# Side-chain replacements in a minibinder against a VOC domain-containing protein

Target, VOC domain-containing protein: MREYANQGKPVSEFKHVAPVFRVSDLDRSLSYYQSQLGFEVSFNHEGRYASVVRDGCHIHLKRASPPDRNQAAFEDEEHLDAYFEVHDAQDLASRLATAGATFSVPLRSQPYGKEFYVKDPDGYILGFVQSAVAQNT

Starting binder: GSSKLDIDVDGLTTNLEIAYILRYVLRRVKRLKRLAKNAESKKDKKKYKKDLKDFKKAAKKFYKALMKKYKNNKSLQKVFKEFYKSVMK

The predicted pose of the binder on its target:
Amino acid sequence: MREYANQGKPVSEFKHVAPVFRVSDLDRSLSYYQSQLGFEVSFNHEGRYASVVRDGCHIHLKRASPPDRNQAAFEDEEHLDAYFEVHDAQDLASRLATAGATFSVPLRSQPYGKEFYVKDPDGYILGFVQSAVAQNT
Amino acid sequence: GSSKLDIDVDGLTTNLEIAYILRYVLRRVKRLKRLAKNAESKKDKKKYKKDLKDFKKAAKKFYKALMKKYKNNKSLQKVFKEFYKSVMK
């Protein structure tokens, strides 16, 4: 039975990835990721380390001093700390704006798709793109 | 190499990877234009303009490779053409 269901399926060596963000105030970050970005908390270990997830996309949040970085320079160069492909960027941007998310780049059209960027309380920048290359036929 | 696009187009297997790479190239063009515009010396301005020209040449080769790999995909062909138009702007 299993042989035919898996015929031609490559054996993967990697199963999952979870980037880890160092955040100065874990409760604040968890509140923001849940209420403004629509993530769920999958675990929270003693207010020191937590996991948020949405649609199988994980980010871990570690209570620690964030890395030093020039936030203005990062926003000016449009740096991204994470990049999400989404089905409907306009609908998602509208819902996140209504929920009170802070945008560093408002919804815009680009040759590669519709996109917007939000930032979290520590200045991490999350990009969201509805890929133009996912165009139907 | 900062003027080189050493990207294996055969390894681009997801829409997110394609979108990211097109974004990367367009952001590099935008950054070089800004560096040239804001350069405080004639020497630096000339350097950034040369870097931009060299990068656009590399982006053209990358564009041609994309168009060849995806020659049978009309939707992607349109995306890549709009991408290249933006690069050359």
């Amino acid at each position: 039975m299993r042989e035919y269901a898996n015929q031609g399926k490559p054996v993967s060596e990697f199963k999952h990835v979870a980037p880890v963000f160092r955040v100065s105030d874990l409760d604040r970050s968890l509140s923001y990721y849940q209420s403004q970005l629509g993530f769920e908390v999958s675990f929270n270990h003693e207010g020191r380390y937590a996991s948020v997830v949405r649609d199988g996309c994980h980010i871990h949040l570690k209570r620690a001093s964030p890395p030093d970085r020039n936030q203005a320079a990062f926003e000016d160069e449009e740096h991204l700390d994470a990049y999400f492909e989404v089905h409907d960027a306009q609908d998602l941007a509208s819902r996140l704006a209504t929920a009170g998310a802070t945008f560093s780049v408002p919804l815009r059209s680009q040759p590669y798709g519709k996109e917007f960027y939000v930032k979290d309380p520590d200045g991490y920048i999350l990009g969201f793109v509805q890929s133009a290359v996912a165009q139907n036929t | 190499g900062s003027s080189k696009l050493d990207i294996d187009v055969d390894g681009l297997t997801t829409n997110l990877e394609i979108a990211y790479i097109l974004r990367y190239v367009l952001r590099r063009v935008k950054r070089l234009k800004r560096l040239a515009k804001n350069a405080e010396s004639k020497k630096d301005k000339k350097k950034y303009k040369k870097d931009l020209k060299d990068f656009k040449k590399a982006a053209k080769k990358f564009y041609k490779a994309l168009m060849k790999k995806y020659k049978n995909n009309k939707s992607l062909q349109k995306v890549f053409k709009e991408f290249y138009k933006s690069v050359m702007k």

All structures and outcomes here come from computed predictions, not from measurements.

## 1. N15Q + A19G + R34H

Here N15Q + A19G + R34H sharply lowers predicted binding relative to the starting binder, which remains the reference. Originally, binder Asn15 rests against target Val133 and Ala134, Ala19 grazes target Tyr83, Tyr112 and Ser131, and Arg34 forms a salt bridge with target Asp76. The variant cannot be placed reliably, so contacts cannot show which helix 1 replacement matters.

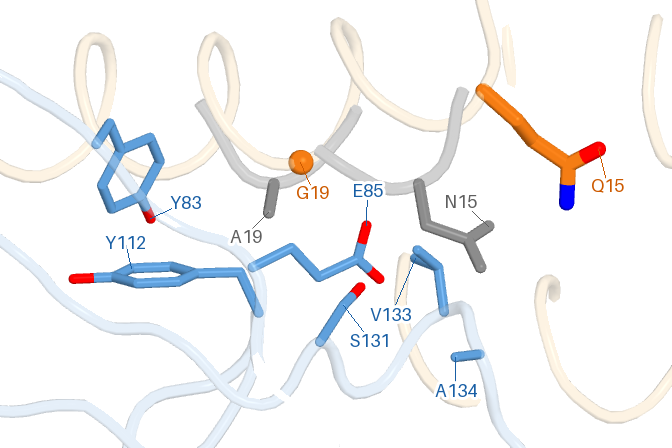
N15Q and A19G overlaid on the earlier pose near target Tyr83 and Val133, with old side chains gray, new ones orange and target residues blue. Dashes in these pictures mark polar contacts in a single prediction; a bond that most other predictions lack is treated as absent in the text.

## 2. N15Y + R23I

The modelled interaction between the target and the N15Y + R23I variant suffers badly. In the reference, binder Arg23 lies against target Leu80, Tyr83 and Tyr112 and hydrogen-bonds to target Tyr117 and the Glu78 backbone. Isoleucine cannot supply those bonds, but with no dependable pose, the bulkier binder Tyr15 is also suspect.

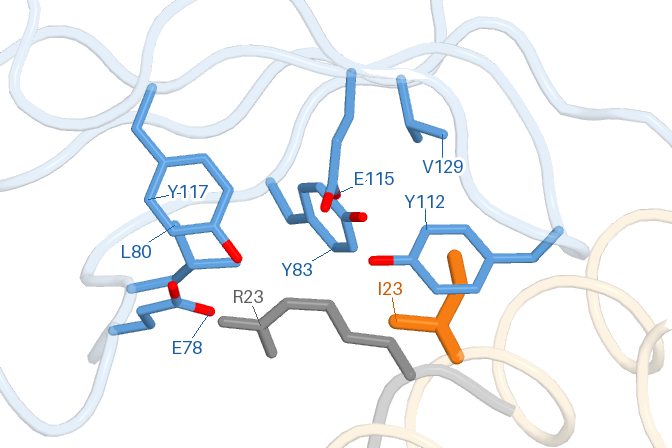
R23I near target Glu78, Tyr112 and Tyr117.

## 3. I18T + R27E + L76M

If I18T + R27E + L76M is introduced, predicted binding stays about the same, and the reference stands. Binder Thr18 and Met76 preserve packing against target Val133. Binder Glu27 gives up arginine's bond to the target Glu77 backbone and sits near like-charged Glu78, but a new salt bridge to target Arg108 may compensate.

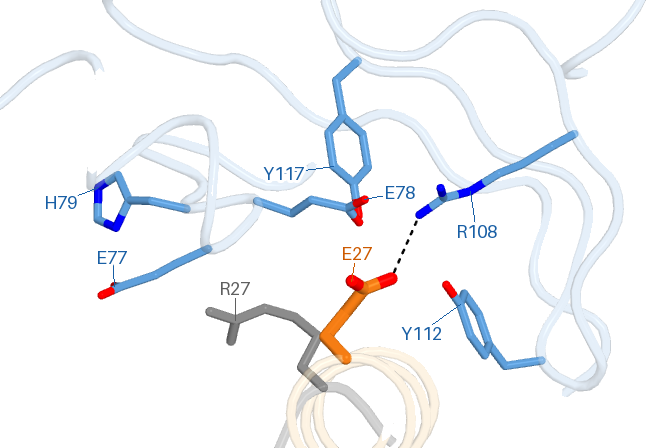
R27E near target Glu77, Glu78 and Arg108.

## 4. A19R + L76V + E82D

Here A19R + L76V + E82D greatly lowers predicted binding, leaving no trustworthy pose. Binder Ala19 faces target Tyr83, Tyr112 and Ser131, where a long, charged arginine plausibly lacks room. The helix 3 replacements, near target Val133 and Pro111, may also contribute.

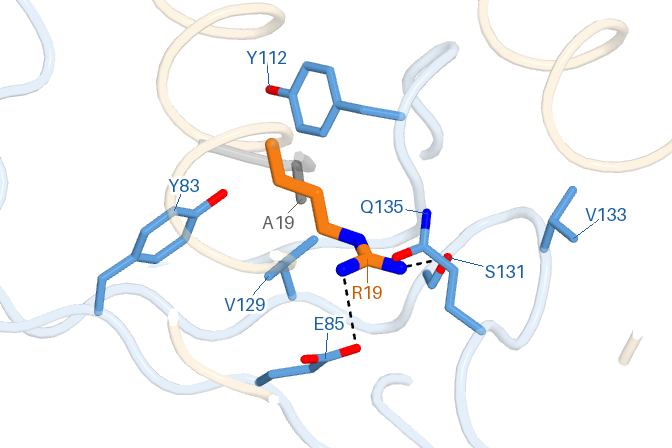
A19R near target Tyr83, Tyr112 and Ser131.

## 5. Y20F + S75Y + L76Y

The computed interaction with the Y20F + S75Y + L76Y variant is essentially unaffected, and nothing is carried forward. Binder Phe20 still meets target Tyr83, suggesting that the lost hydroxyl is dispensable. Binder Tyr76 keeps leucine's contact with target Val133, while Tyr75 reaches target Gln135 without net benefit.

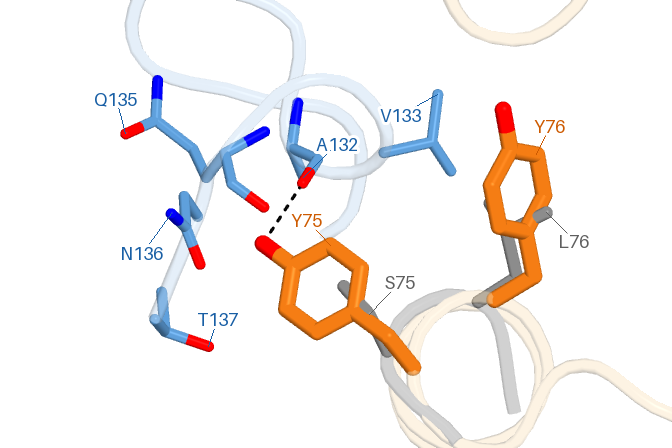
S75Y and L76Y near target Val133 and Gln135.

## 6. R27M + R34D

If R27M + R34D is introduced, binding is expected to change little, so the reference stays. Binder Met27 still lies against target Glu78 but loses the bond to the Glu77 backbone, and binder Asp34 forfeits the salt bridge to target Asp76. These polar contacts seem to add little, perhaps because water competes for them.

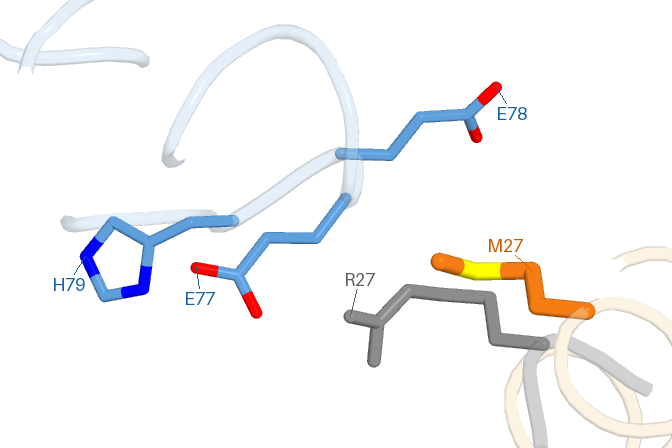
R27M near target Glu77 and Glu78.

## 7. A19S + R23V + K30H

Here A19S + R23V + K30H severely lowers predicted binding, and the binder's placement becomes uncertain. Valine lacks the reach and hydrogen-bond donors of binder Arg23, a plausible cause. However, the design also makes position 19 polar and removes binder Lys30, which pairs with target Glu78.

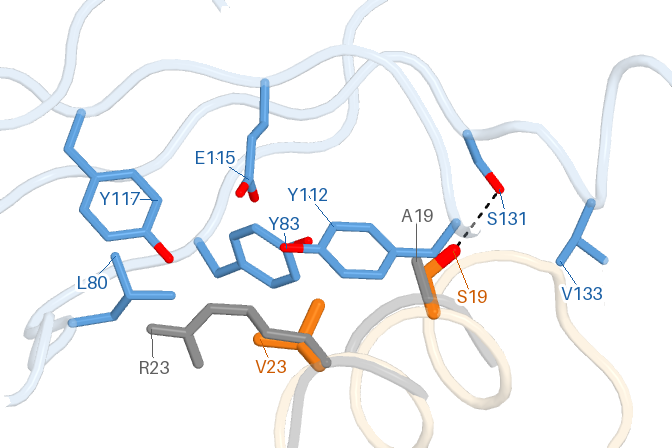
R23V and A19S near target Tyr83, Tyr112 and Tyr117.

## 8. I18L + E82R

The predicted interaction with the I18L + E82R variant is largely unaffected, and neither replacement is kept. Binder Leu18 covers target Val133 as isoleucine does. Binder position 82 only skims target Pro111 with either charge, which may explain why the reversal is tolerated.

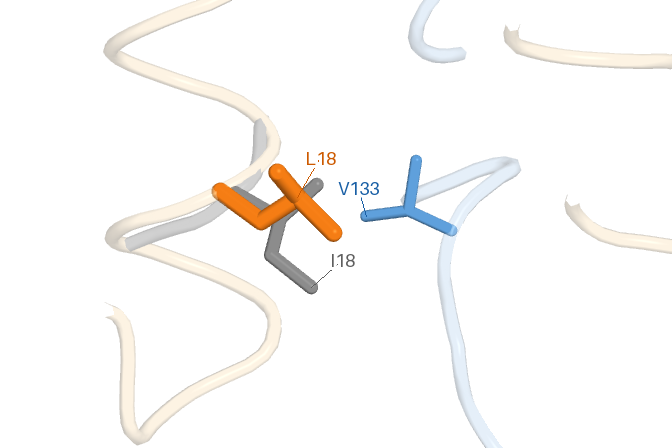
I18L beside target Val133.

## 9. N15P + L76A + F83W

If N15P + L76A + F83W is introduced, predicted binding improves, and this design becomes the reference. Where binder Asn15 meets target Val133 and Ala134, Pro15 contacts target Glu85, Ala134 and Gln135 and adds a backbone hydrogen bond to target Ser131. Proline's rigid ring may hold this part of helix 1 in a suitable shape.

In helix 3, the smaller Ala76 retreats from target Val133, which binder Phe80 now meets. Binder Trp83, like its predecessor, only brushes target Pro111. The individual contributions are unresolved.

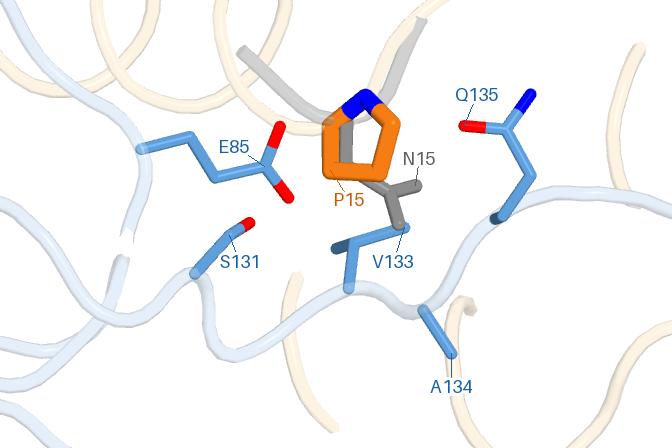
N15P near target Glu85, Ser131 and Gln135.

## 10. R23N + R31Y + Y70H

Here R23N + R31Y + Y70H lowers predicted binding against the new reference. Binder Asn23 hydrogen-bonds to target Glu78 and Tyr112 but loses arginine's contacts with target Leu80 and Tyr117, suggesting that polarity cannot substitute for length. The bond from binder Pro15 to target Ser131 also disappears. Binder positions 31 and 70 make little or no contact either way.

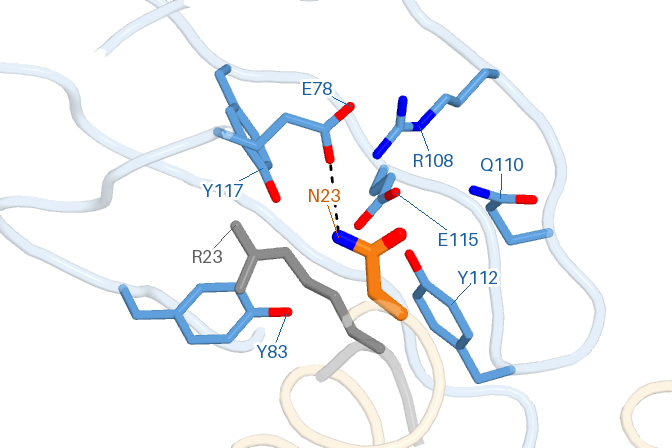
R23N near target Glu78, Tyr112 and Tyr117.

## 11. A19V + Y20H + R31M

The modelled interaction with the A19V + Y20H + R31M variant suffers. Binder Val19 extends alanine's contact with target Val129 to Tyr83, Tyr112 and Ser131. Binder His20 stays against target Tyr83, and Met31 reaches target Glu77. Yet binder Pro15 loses its contact with target Glu85 and its bond to Ser131, so the branched valine may be wedging the helix away.

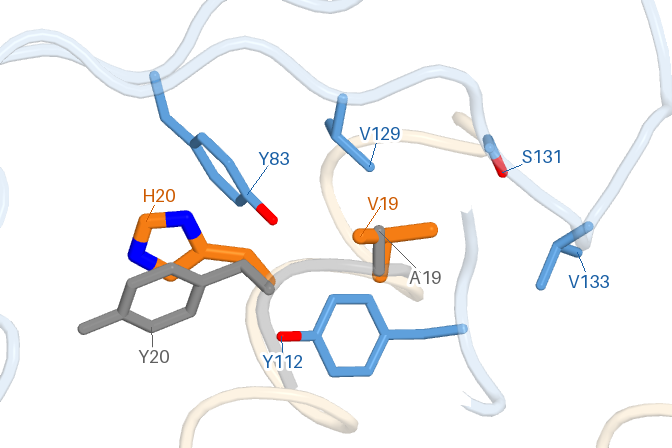
A19V and Y20H near target Tyr83, Val129 and Ser131.

## 12. L16F + Y20A + S86V

If L16F + Y20A + S86V is introduced, binding is predicted to improve, and all three replacements enter the reference. Binder Phe16 retains leucine's packing against target Tyr83 and Glu85 and the backbone bond to Glu85, while its broader ring also reaches target Phe84 and Val129.

Binder Ala20 still contacts target Tyr83 and may leave room for that ring. Binder Val86 sets a nonpolar surface against target Pro111, which serine only grazes. Any of these could contribute.

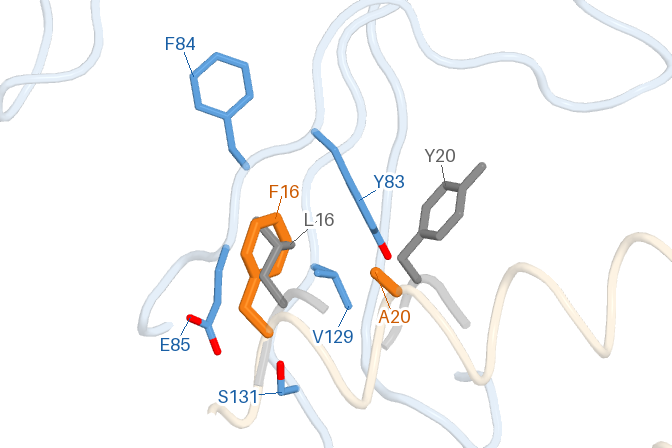
L16F and Y20A near target Tyr83, Phe84 and Val129.

## 13. I21A + S75Q

Here I21A + S75Q raises predicted binding, and both replacements are carried forward. Binder Ser75 has no stable partner, whereas the longer Gln75 hydrogen-bonds to the backbone of target Ala132 and Ala134 and lies against Val133 and Ala134. Binder Ala76 also settles against target Val133. Anchoring this loop is the likelier explanation, since binder position 21 stays off the interface, although an indirect effect is possible.

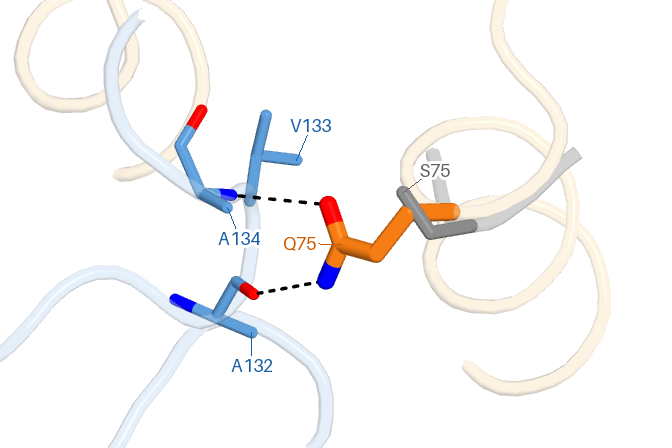
S75Q beside target Ala132, Val133 and Ala134.

## 14. S2E + K50Q + F55T

The computed interaction with the S2E + K50Q + F55T variant is about the same, and the reference stands. These binder positions, in a loop and helix 2, have no lasting target contact before or after, consistent with the outcome.

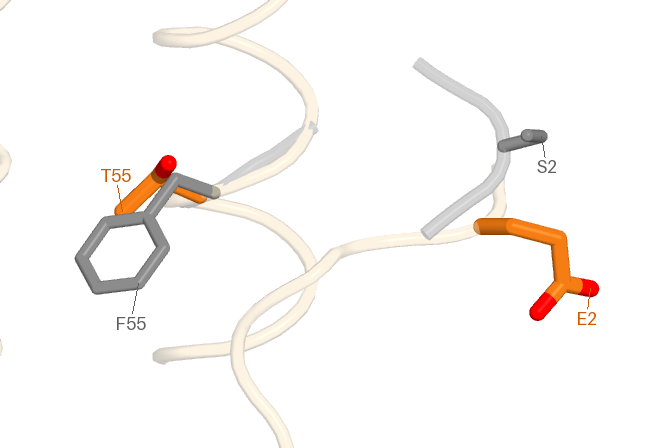
S2E and F55T, with the old binder overlaid on the new pose and no target residue close enough to draw.

## 15. R23M + Q75M + E82V

If R23M + Q75M + E82V is introduced, predicted binding weakens greatly. Binder Met23 preserves packing against target Leu80, Tyr83 and Tyr112 but loses the bonds to Glu78 and Tyr117. Binder Met75 lets go of the target loop, while position 82 remains marginal. Nonpolar bulk apparently cannot replace the hydrogen bonds, though the loss cannot be apportioned between sites.

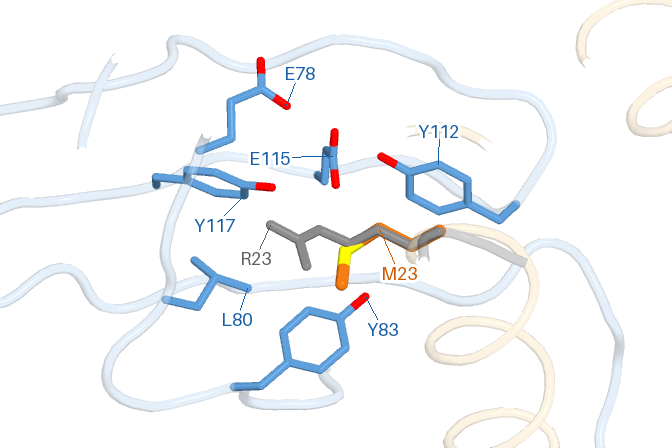
R23M near target Glu78, Leu80 and Tyr117.

## 16. A19I + V79L

Here A19I + V79L sharply lowers predicted binding. Binder Leu79 keeps valine's contacts with target Ala132 and Val133, and binder Ile19 reaches beyond target Ser131 to Tyr112 and Val129. However, binder Pro15 and Phe16 lose their backbone bonds to target Ser131 and Glu85, respectively. As in design 11, extra bulk at position 19 may displace the helix.

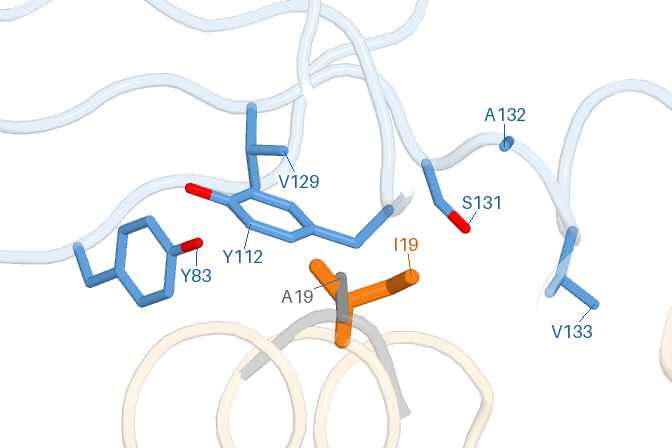
A19I near target Tyr112, Val129 and Ser131.

## 17. K47R + K56R

The predicted interaction with the K47R + K56R variant is essentially unaffected, and the reference is retained. Both helix 2 replacements conserve positive charge, and neither the old nor the new side chains engage the target steadily.

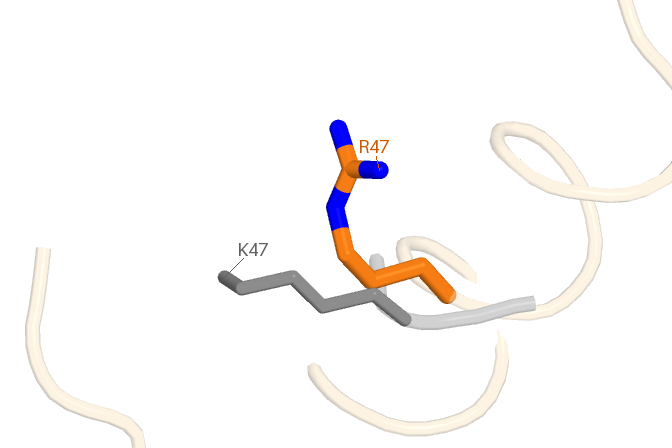
K47R, with no target residue close enough to draw.

## What the predictions favor

Design 13 is the best overall, with predicted binding far better than that of the starting binder. It carries N15P + L16F + Y20A + I21A + S75Q + L76A + F83W + S86V.

Final binder: GSSKLDIDVDGLTTPFEIAAALRYVLRRVKRLKRLAKNAESKKDKKKYKKDLKDFKKAAKKFYKALMKKYKNNKQAQKVFKEWYKVVMK

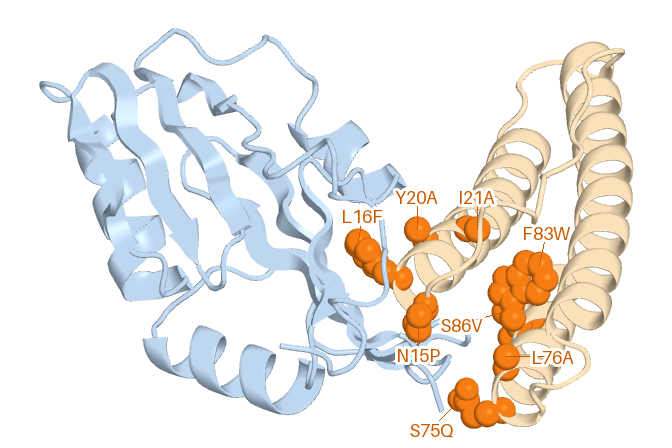
The final complex, with the target pale blue, the binder pale orange and side chains that differ from the start as orange spheres.

Because replacements come in groups, individual preferences are inferences. On binder helix 1, the predictions favor proline at 15 and phenylalanine at 16, with backbone bonds to target Ser131 and Glu85. They favor alanine at 19 and arginine at 23, whose long chain lies among target tyrosines while its tip donates hydrogen bonds. Binder Leu22 and Leu26, never varied, cover the target's Pro111–Tyr112 loop.

On helix 3, they favor glutamine at 75 to bond with the backbone of target Ala132 and Ala134, supported by nonpolar side chains at 76, 79, 83 and 86 against target Val133 and Pro111. Binder positions 18, 20, 27, 34 and 76 tolerate some variation.

The predictions argue against replacing binder Ala19 or Arg23, since every design that does so fares worse, and against gaining packing at the expense of hydrogen bonds in the center of the interface.